Q: How does a small helical binder hold on to a surface that mixes aromatic rings with polar side chains and chain ends? It has to cover the greasy parts while leaving the polar ones with hydrogen-bond partners. Our target is profilin, and the binder is a 63-residue minibinder.

Target sequence: MSWQTYVDTNLVGTGTVTAAGIYDLQGNPWAYSAGFAAQVAEVAAVSGHFAAPSGLAATGATVAGVKYMFVRGEENADIYVKKGAEGVVFYRCNTCIIVGYHNDKIQPGQCSATVAKLGDFLKESGI

Starting binder sequence: SPNLRTLEQRVNYFFGRYQEIMKDRSARRRERALARLRADVTRAYPTREEAERFIRAADKEFN

Modelled complex:
């Protein structure tokens, strides 16, 4: 399978993630769902905060041109940002970042659990 | 034959096979297919230790 298949089947295809992508640690895409317009610089900025996620509390994070407020993050693990009932989960593997966006029809916990399930597998398998 | 020289190639290929196996409703057919998959993983990985790491990660994912 390809990286696009992970995005389409294991993230978006679950019905618990509205749009998604997988990126290297510099924010360059490996794959992303149709219409998910997260930019290289936006993902790179969040990637730079994994060592100290609380630094996002001052600035928030921009994804696909939309500004989100920092909610929580664990050092070198995951970051969650939100705007109203929408949100974005960032999960750090060894060499990549899984990004999952959810709209107001999906609960944050559904999205984060789906992203973490794939992320845990990739990270444990050495990716 | 798939090209399985890199970690990425092996992980993505065998995860895909594991996922297809888990679609079968028959526990007996799944068990036989997983045994074959694990043998193929063991042969494709550079070391037994690396093969076993993949098998553990995939078993957790699909349990």
């Amino acid at each position: 399978m390809s990286w696009q298949t992970y995005v389409d089947t294991n993230l978006v295809g679950t019905g618990t993630v509205t749009a998604a992508g997988i990126y290297d640690l510099q924010g360059n895409p490996w794959a992303y769902s149709a219409g998910f317009a997260a930019q290289v610089a936006e993902v790179a900025a969040v990637s730079g905060h994994f060592a100290a996620p609380s630094g996002l509390a001052a600035t928030g994070a921009t994804v696909a041109g939309v500004k989100y407020m920092f909610v929580r993050g664990e050092e070198n693990a995951d970051i969650y940002v939100k705007k109203g009932a929408e949100g974005v989960v960032f999960y750090r593997c060894n060499t990549c970042i899984i990004v999952g966006y959810h709209n107001d029809k999906i609960q944050p916990g559904q999205c984060s659990a789906t992203v973490a399930k794939l992320g845990d597998f990739l990270k444990e398998s050495g990716i | 034959s798939p090209n399985l020289r890199t970690l990425e190639q092996r992980v993505n290929y065998f995860f895909g096979r594991y996922q297809e196996i888990m679609k079968d409703r028959s526990a007996r057919r799944r068990e036989r297919a997983l045994a074959r998959l694990r043998a193929d993983v063991t042969r494709a990985y550079p070391t037994r230790e690396e093969a076993e790491r993949f098998i553990r990660a995939a078993d957790k994912e699909f349990n």

A: The structures and binding outcomes here are all computational estimates, and none has been measured. In the starting model, binder helix 1 lies across target M1, W3, Y6 and N10 near the N-terminus, and F121, S125, G126 and I127 near the C-terminus. Binder helix 3 meets target K117, F121 and E124. Each mutant is compared with the parent sequence, meaning the best binder so far.

Q: Binder A58, in helix 3, only grazes target F121. Does A58->L cost us anything in binding?

A: No, it is predicted to gain binding. L58 rests against target F121, although binder F15 loses contact with target N10. The longer nonpolar side chain probably fills space beside the ring that alanine leaves open. This mutant becomes the parent sequence.

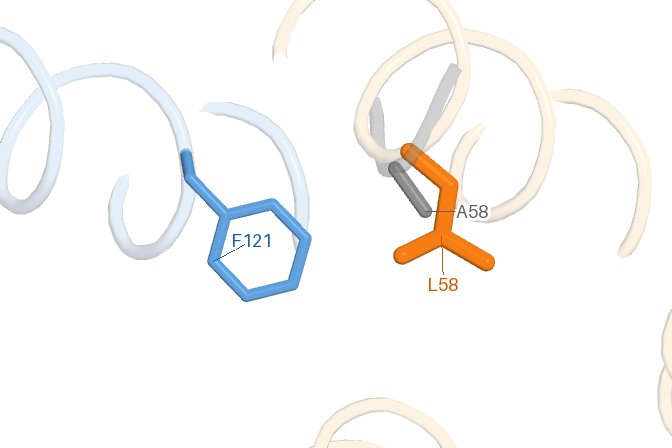
A58->L beside target F121, with the old side chain in gray, the new one in orange and the target in blue. The close-ups each come from a single predicted structure, whose polar contacts are dashed; the description keeps to bonds found in a majority of the models.

Q: Binder N12, in helix 1, touches target W3 and Y6, hydrogen-bonds to Y6, and makes a backbone-to-backbone hydrogen bond with target M1. Is the binder worse after N12->P?

A: Yes, it is predicted to bind far worse. Proline touches target S2, W3 and Y6 but makes neither hydrogen bond, and the contacts of binder E8 rearrange. Lacking both a side-chain amide and a backbone NH, proline probably sacrifices polar pairing while straining the helix.

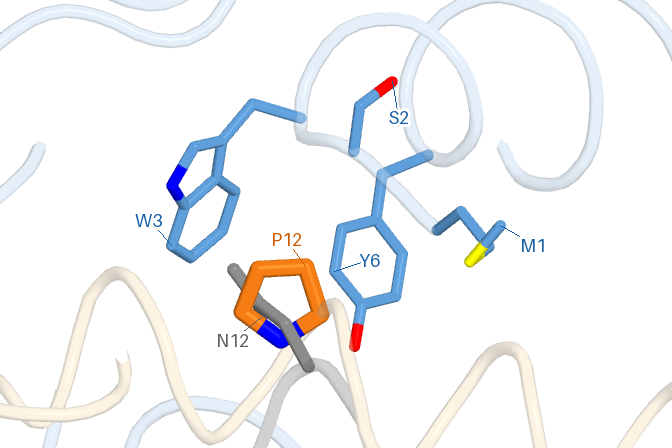
N12->P with target M1, S2, W3 and Y6.

Q: Binder V11, in helix 1, sits against target F121, S125 and I127. Quick check on V11->S: gain, loss, or wash?

A: A large predicted loss. The mutant cannot be placed reliably on the target, so its contacts are unknown. Serine is smaller and polar, and this spot may need both the shape and the greasiness of valine.

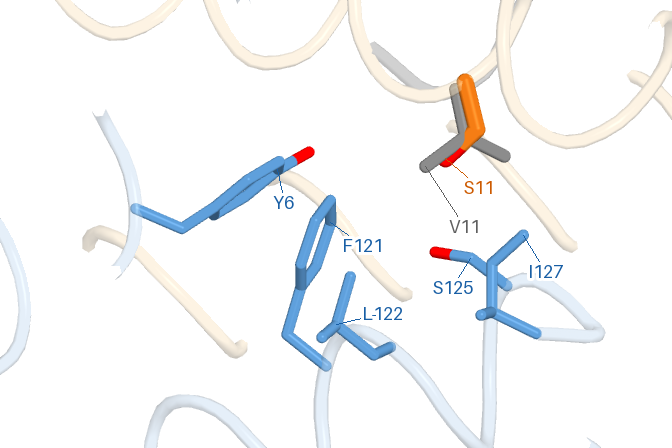
V11->S laid onto the parent's pose, with target Y6, F121, L122, S125 and I127.

Q: Binder F15, in helix 1, contacts target M1, Y6 and F121. Would F15->W bind better or worse than the parent sequence?

A: Far worse, by prediction. Tryptophan reaches the same residues, but binder V11 loses target F121 while binder F54 picks up target S125. The larger ring may disturb the fit of its neighbors.

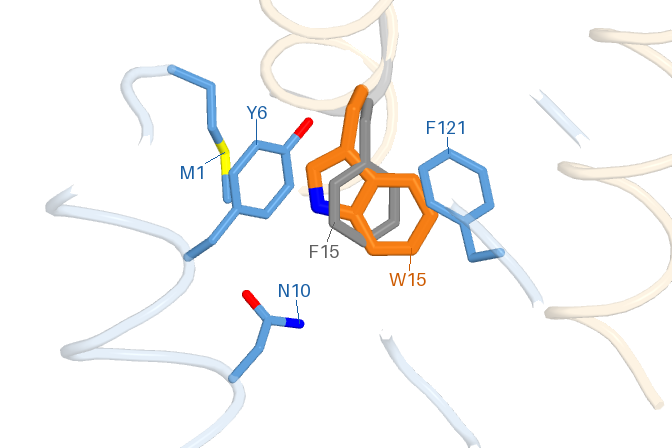
F15->W with target M1, Y6, N10 and F121.

Q: Binder L7, in helix 1, covers target G126 and I127. Choose one label for L7->R: beneficial, detrimental, or neutral.

A: Strongly detrimental in the prediction. Arginine keeps those contacts and hydrogen-bonds to the G126 backbone, but binder N12 loses its backbone bond with target M1. The new bond apparently cannot make up for leucine's compact, nonpolar fit.

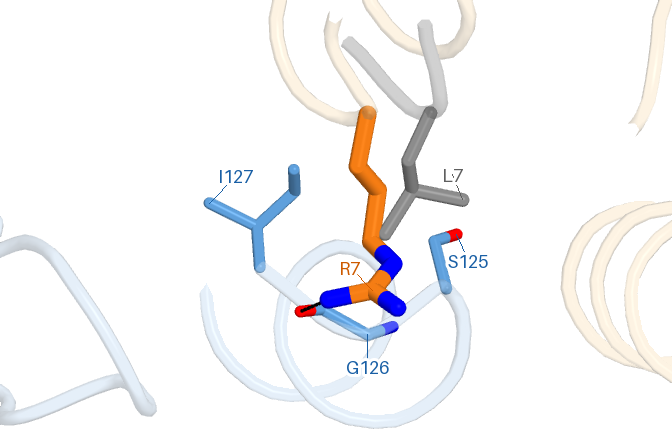
L7->R with target S125, G126 and I127.

Q: Back to binder F15 and its target neighbors M1, Y6 and F121. Is binding lost with F15->L?

A: Yes, predicted binding declines sharply, and no dependable bound arrangement emerges. Leucine is still hydrophobic, which suggests that the reach or flat face of the phenyl ring matters among the target's aromatics.

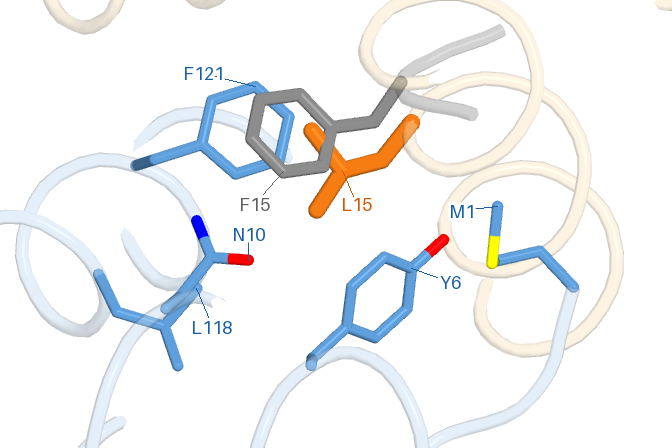
F15->L with target M1, Y6, N10, L118 and F121.

Q: Does F15->N, putting an amide in place of that same ring, cost us any binding?

A: Yes, much of the predicted binding is lost. Asparagine touches target M1 and F121 and hydrogen-bonds to target Y6, while binder F54 gains target S125. A small polar group seems a poor exchange for broad aromatic contact, even when it finds a partner.

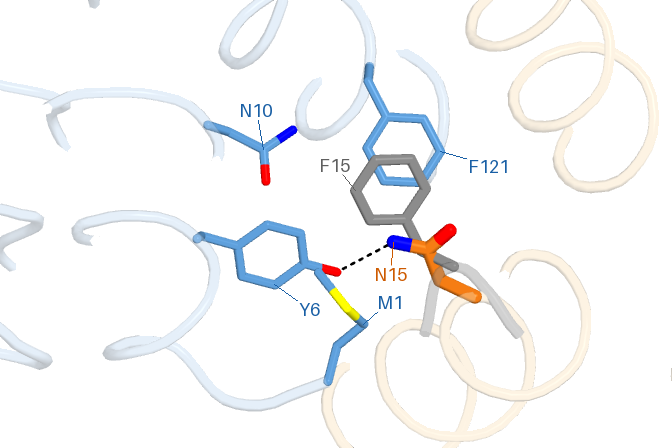
F15->N with target M1, Y6, N10 and F121.

Q: F15->M puts a flexible chain where the ring meets target M1, Y6 and F121. Is this a worse binder than the parent sequence?

A: Yes, it is expected to bind far worse, and its placement is too uncertain to describe. Methionine offers length and greasiness, so the missing ingredient may be a rigid ring of phenylalanine's size.

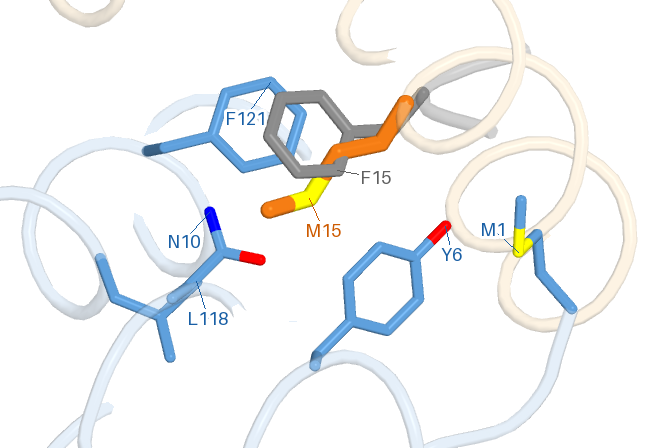
F15->M with target M1, Y6, N10, L118 and F121.

Q: Binder A57, in helix 3, lies against target F121 and E124. Is A57->Y a gain, a loss, or a wash?

A: A heavy computed loss, with no trustworthy model of the complex. Alanine may let helix 3 approach the target closely, leaving too little room for tyrosine.

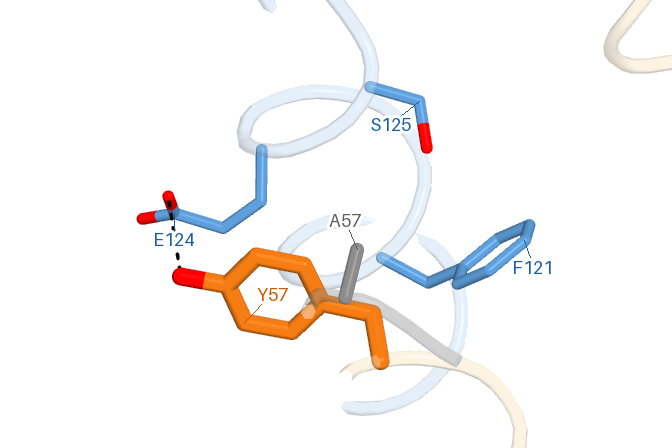
A57->Y with target F121, E124 and S125.

Q: Return to binder V11, beside target F121, S125 and I127. Would V11->M bind better or worse than the parent sequence?

A: Much worse, according to the prediction, which leaves the binding geometry unresolved. Methionine preserves nonpolar character, but its long chain probably fits poorly in a space suited to short, branched valine.

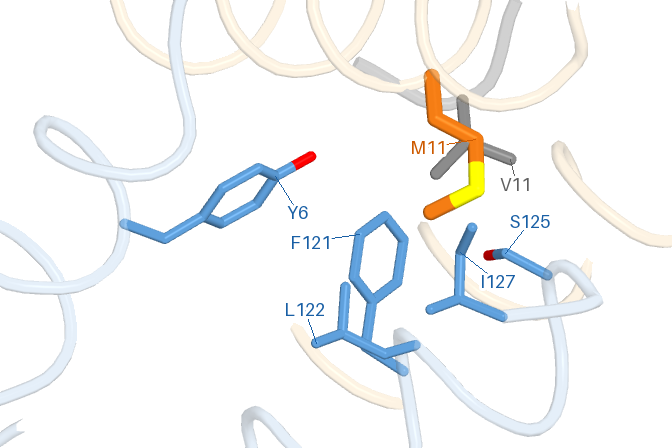
V11->M with target Y6, F121, L122, S125 and I127.

Q: Binder Y13, in helix 1, only brushes target M1. Is Y13->V beneficial, detrimental, or neutral?

A: Beneficial, as modelled. Valine also makes only glancing contact with M1, so direct contacts do not explain the gain. Elsewhere, binder F15 regains target N10, binder F54 meets target S125, and binder E61 makes a backbone hydrogen bond to target K117, while binder N12 loses its bond with M1. The helices may settle a little differently. The parent sequence now carries A58->L + Y13->V.

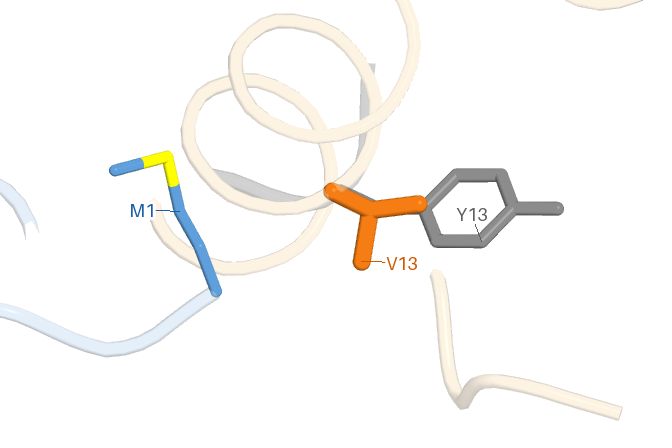
Y13->V with target M1.

Q: Binder N12 still touches target W3 and Y6 and hydrogen-bonds to Y6. Is binding lost with N12->L?

A: Yes, computed binding falls steeply. Leucine contacts target S2, W3 and Y6, and binder V11 gains a backbone hydrogen bond to Y6. Leucine's side chain cannot hydrogen-bond, so, as with proline, losing asparagine's polar pairing is a likely cause.

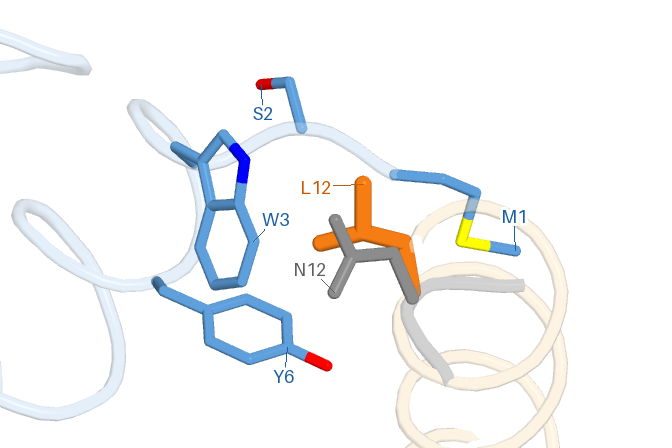
N12->L with target M1, S2, W3 and Y6.

Q: Binder T42, in helix 2, has no consistent contact with the target. Does T42->R cost us anything?

A: No cost; predicted binding holds about level. Arginine finds no lasting partner on the target either, presumably because it lies away from the interface. The parent sequence keeps T42.

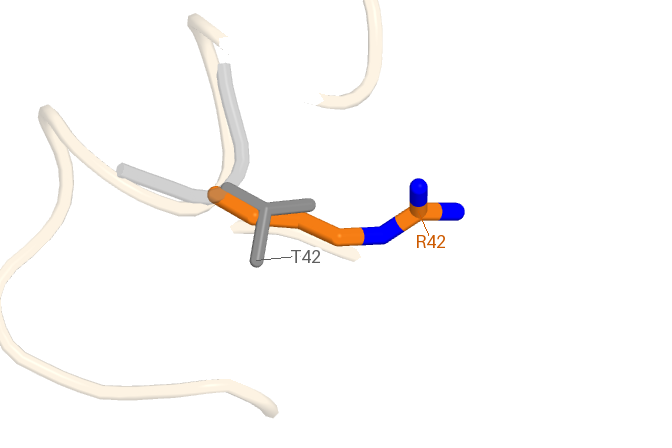
T42->R, with no target residue close enough to be drawn.

Q: Binder L58 rests on target F121. Is the binder worse after L58->M?

A: Yes, far worse in the prediction. Methionine hardly engages F121, binder N12 loses target W3, and binder E61 loses its backbone bond to target K117. Like alanine, methionine seems unable to supply the snug contact of branched leucine.

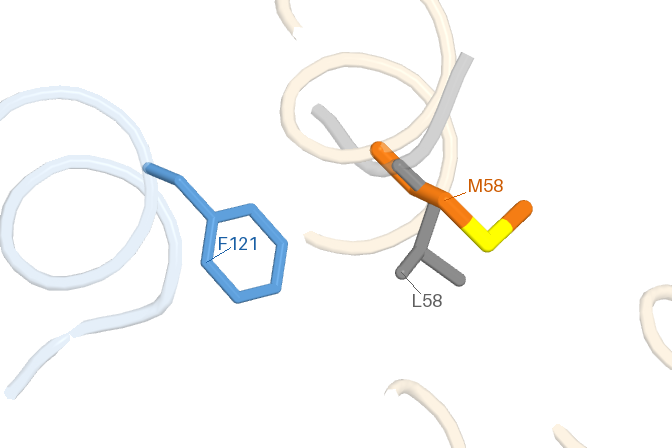
L58->M with target F121.

Q: Binder L7 lies over target G126 and I127. Quick check on L7->F: gain, loss, or wash?

A: A large loss is predicted, with no convincing docked structure. Taken with arginine, this suggests that the end of the target chain suits leucine's size and shape, and that hydrophobicity alone is not enough.

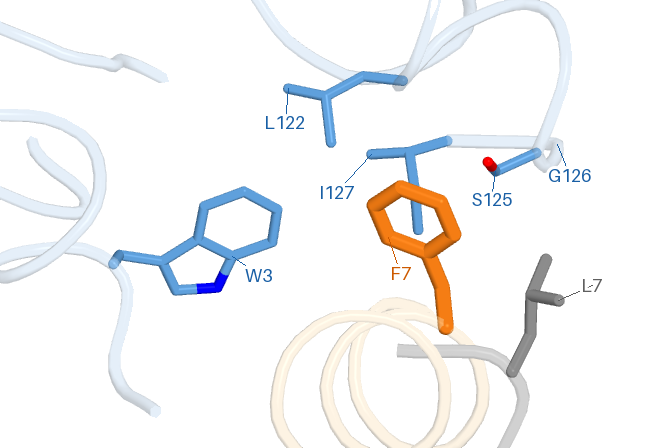
L7->F laid onto the parent's pose, with target W3, L122, S125, G126 and I127.

Q: Binder E8, in helix 1, lies against target W3 and hydrogen-bonds to it. Would E8->L bind better or worse than the parent sequence?

A: Far worse, as computed. Leucine touches target W3, W30 and I127, and binder L4 reaches target T95, but the hydrogen bond is gone. Glutamate can accept a bond from the indole NH of W3, which probably matters more than the added nonpolar contact.

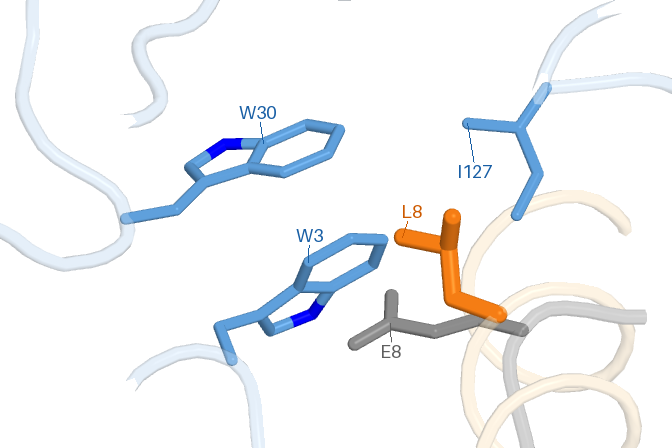
E8->L with target W3, W30 and I127.

Q: Binder V11 nestles among target F121, S125 and I127. Which label fits V11->A: beneficial, detrimental, or neutral?

A: Detrimental, by a wide predicted margin, and the model gives no reliable contacts. Alanine favors helices, but it probably leaves a gap where valine's methyl groups meet the target.

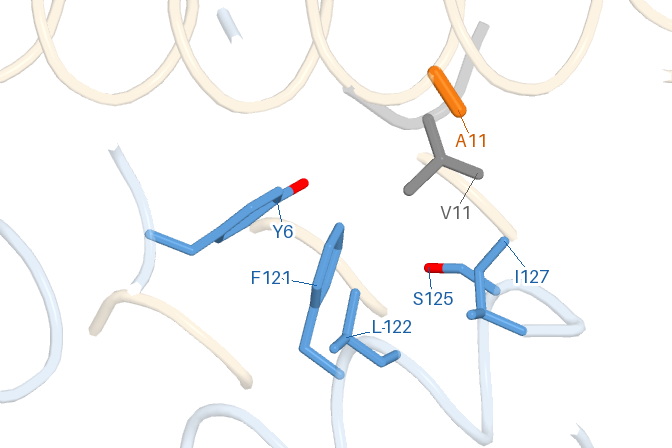
V11->A laid onto the parent's pose, with target Y6, F121, L122, S125 and I127.

Q: Is binding lost with V11->F, which brings a ring to those same target residues?

A: Yes, predicted binding drops greatly, again without a credible bound position. Phenylalanine is probably too bulky. With serine, methionine and alanine also faring badly, the site appears closely matched to valine.

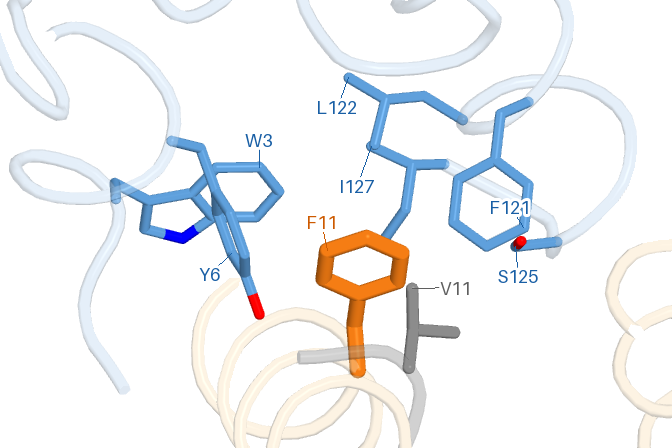
V11->F with target W3, Y6, F121, L122, S125 and I127.

Q: Which sequence comes out best overall?

A: The A58->L + Y13->V mutant. It is predicted to bind far better than the starting binder, and its interface is modelled with confidence.

Its sequence is: SPNLRTLEQRVNVFFGRYQEIMKDRSARRRERALARLRADVTRAYPTREEAERFIRALDKEFN

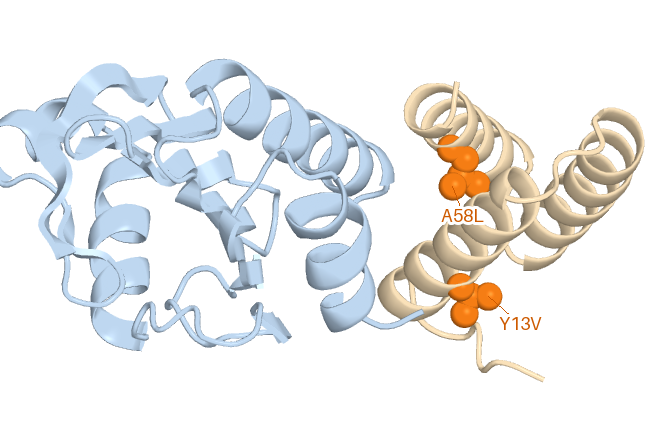
The whole final complex, with the target in pale blue, the binder in pale orange, and the side chains from A58->L + Y13->V as orange spheres.

Q: So what does this target want from a binder?

A: The predictions favor a closely fitted nonpolar surround for target F121, with valine at binder position 11, phenylalanine at 15, a small alanine at 57 and leucine at 58. Binder F54 and E61 also touch that ring, though no mutant tests them. Leucine is favored at binder position 7, over target G126 and I127.

They also favor polar partners for the target's other rings: binder E8 for target W3, and binder N12 for target Y6. Binder Q19 adds an untested hydrogen bond to target N10. Outside this core, valine is preferred to tyrosine at binder position 13, and position 42 tolerates arginine.

The predictions argue against extra bulk at binder positions 7, 11, 15 and 57, smaller or polar residues at 11 and 15, methionine at 11, 15 and 58, and proline at 12. They also disfavor trading the hydrogen bonds at 8 and 12 for more greasy contact.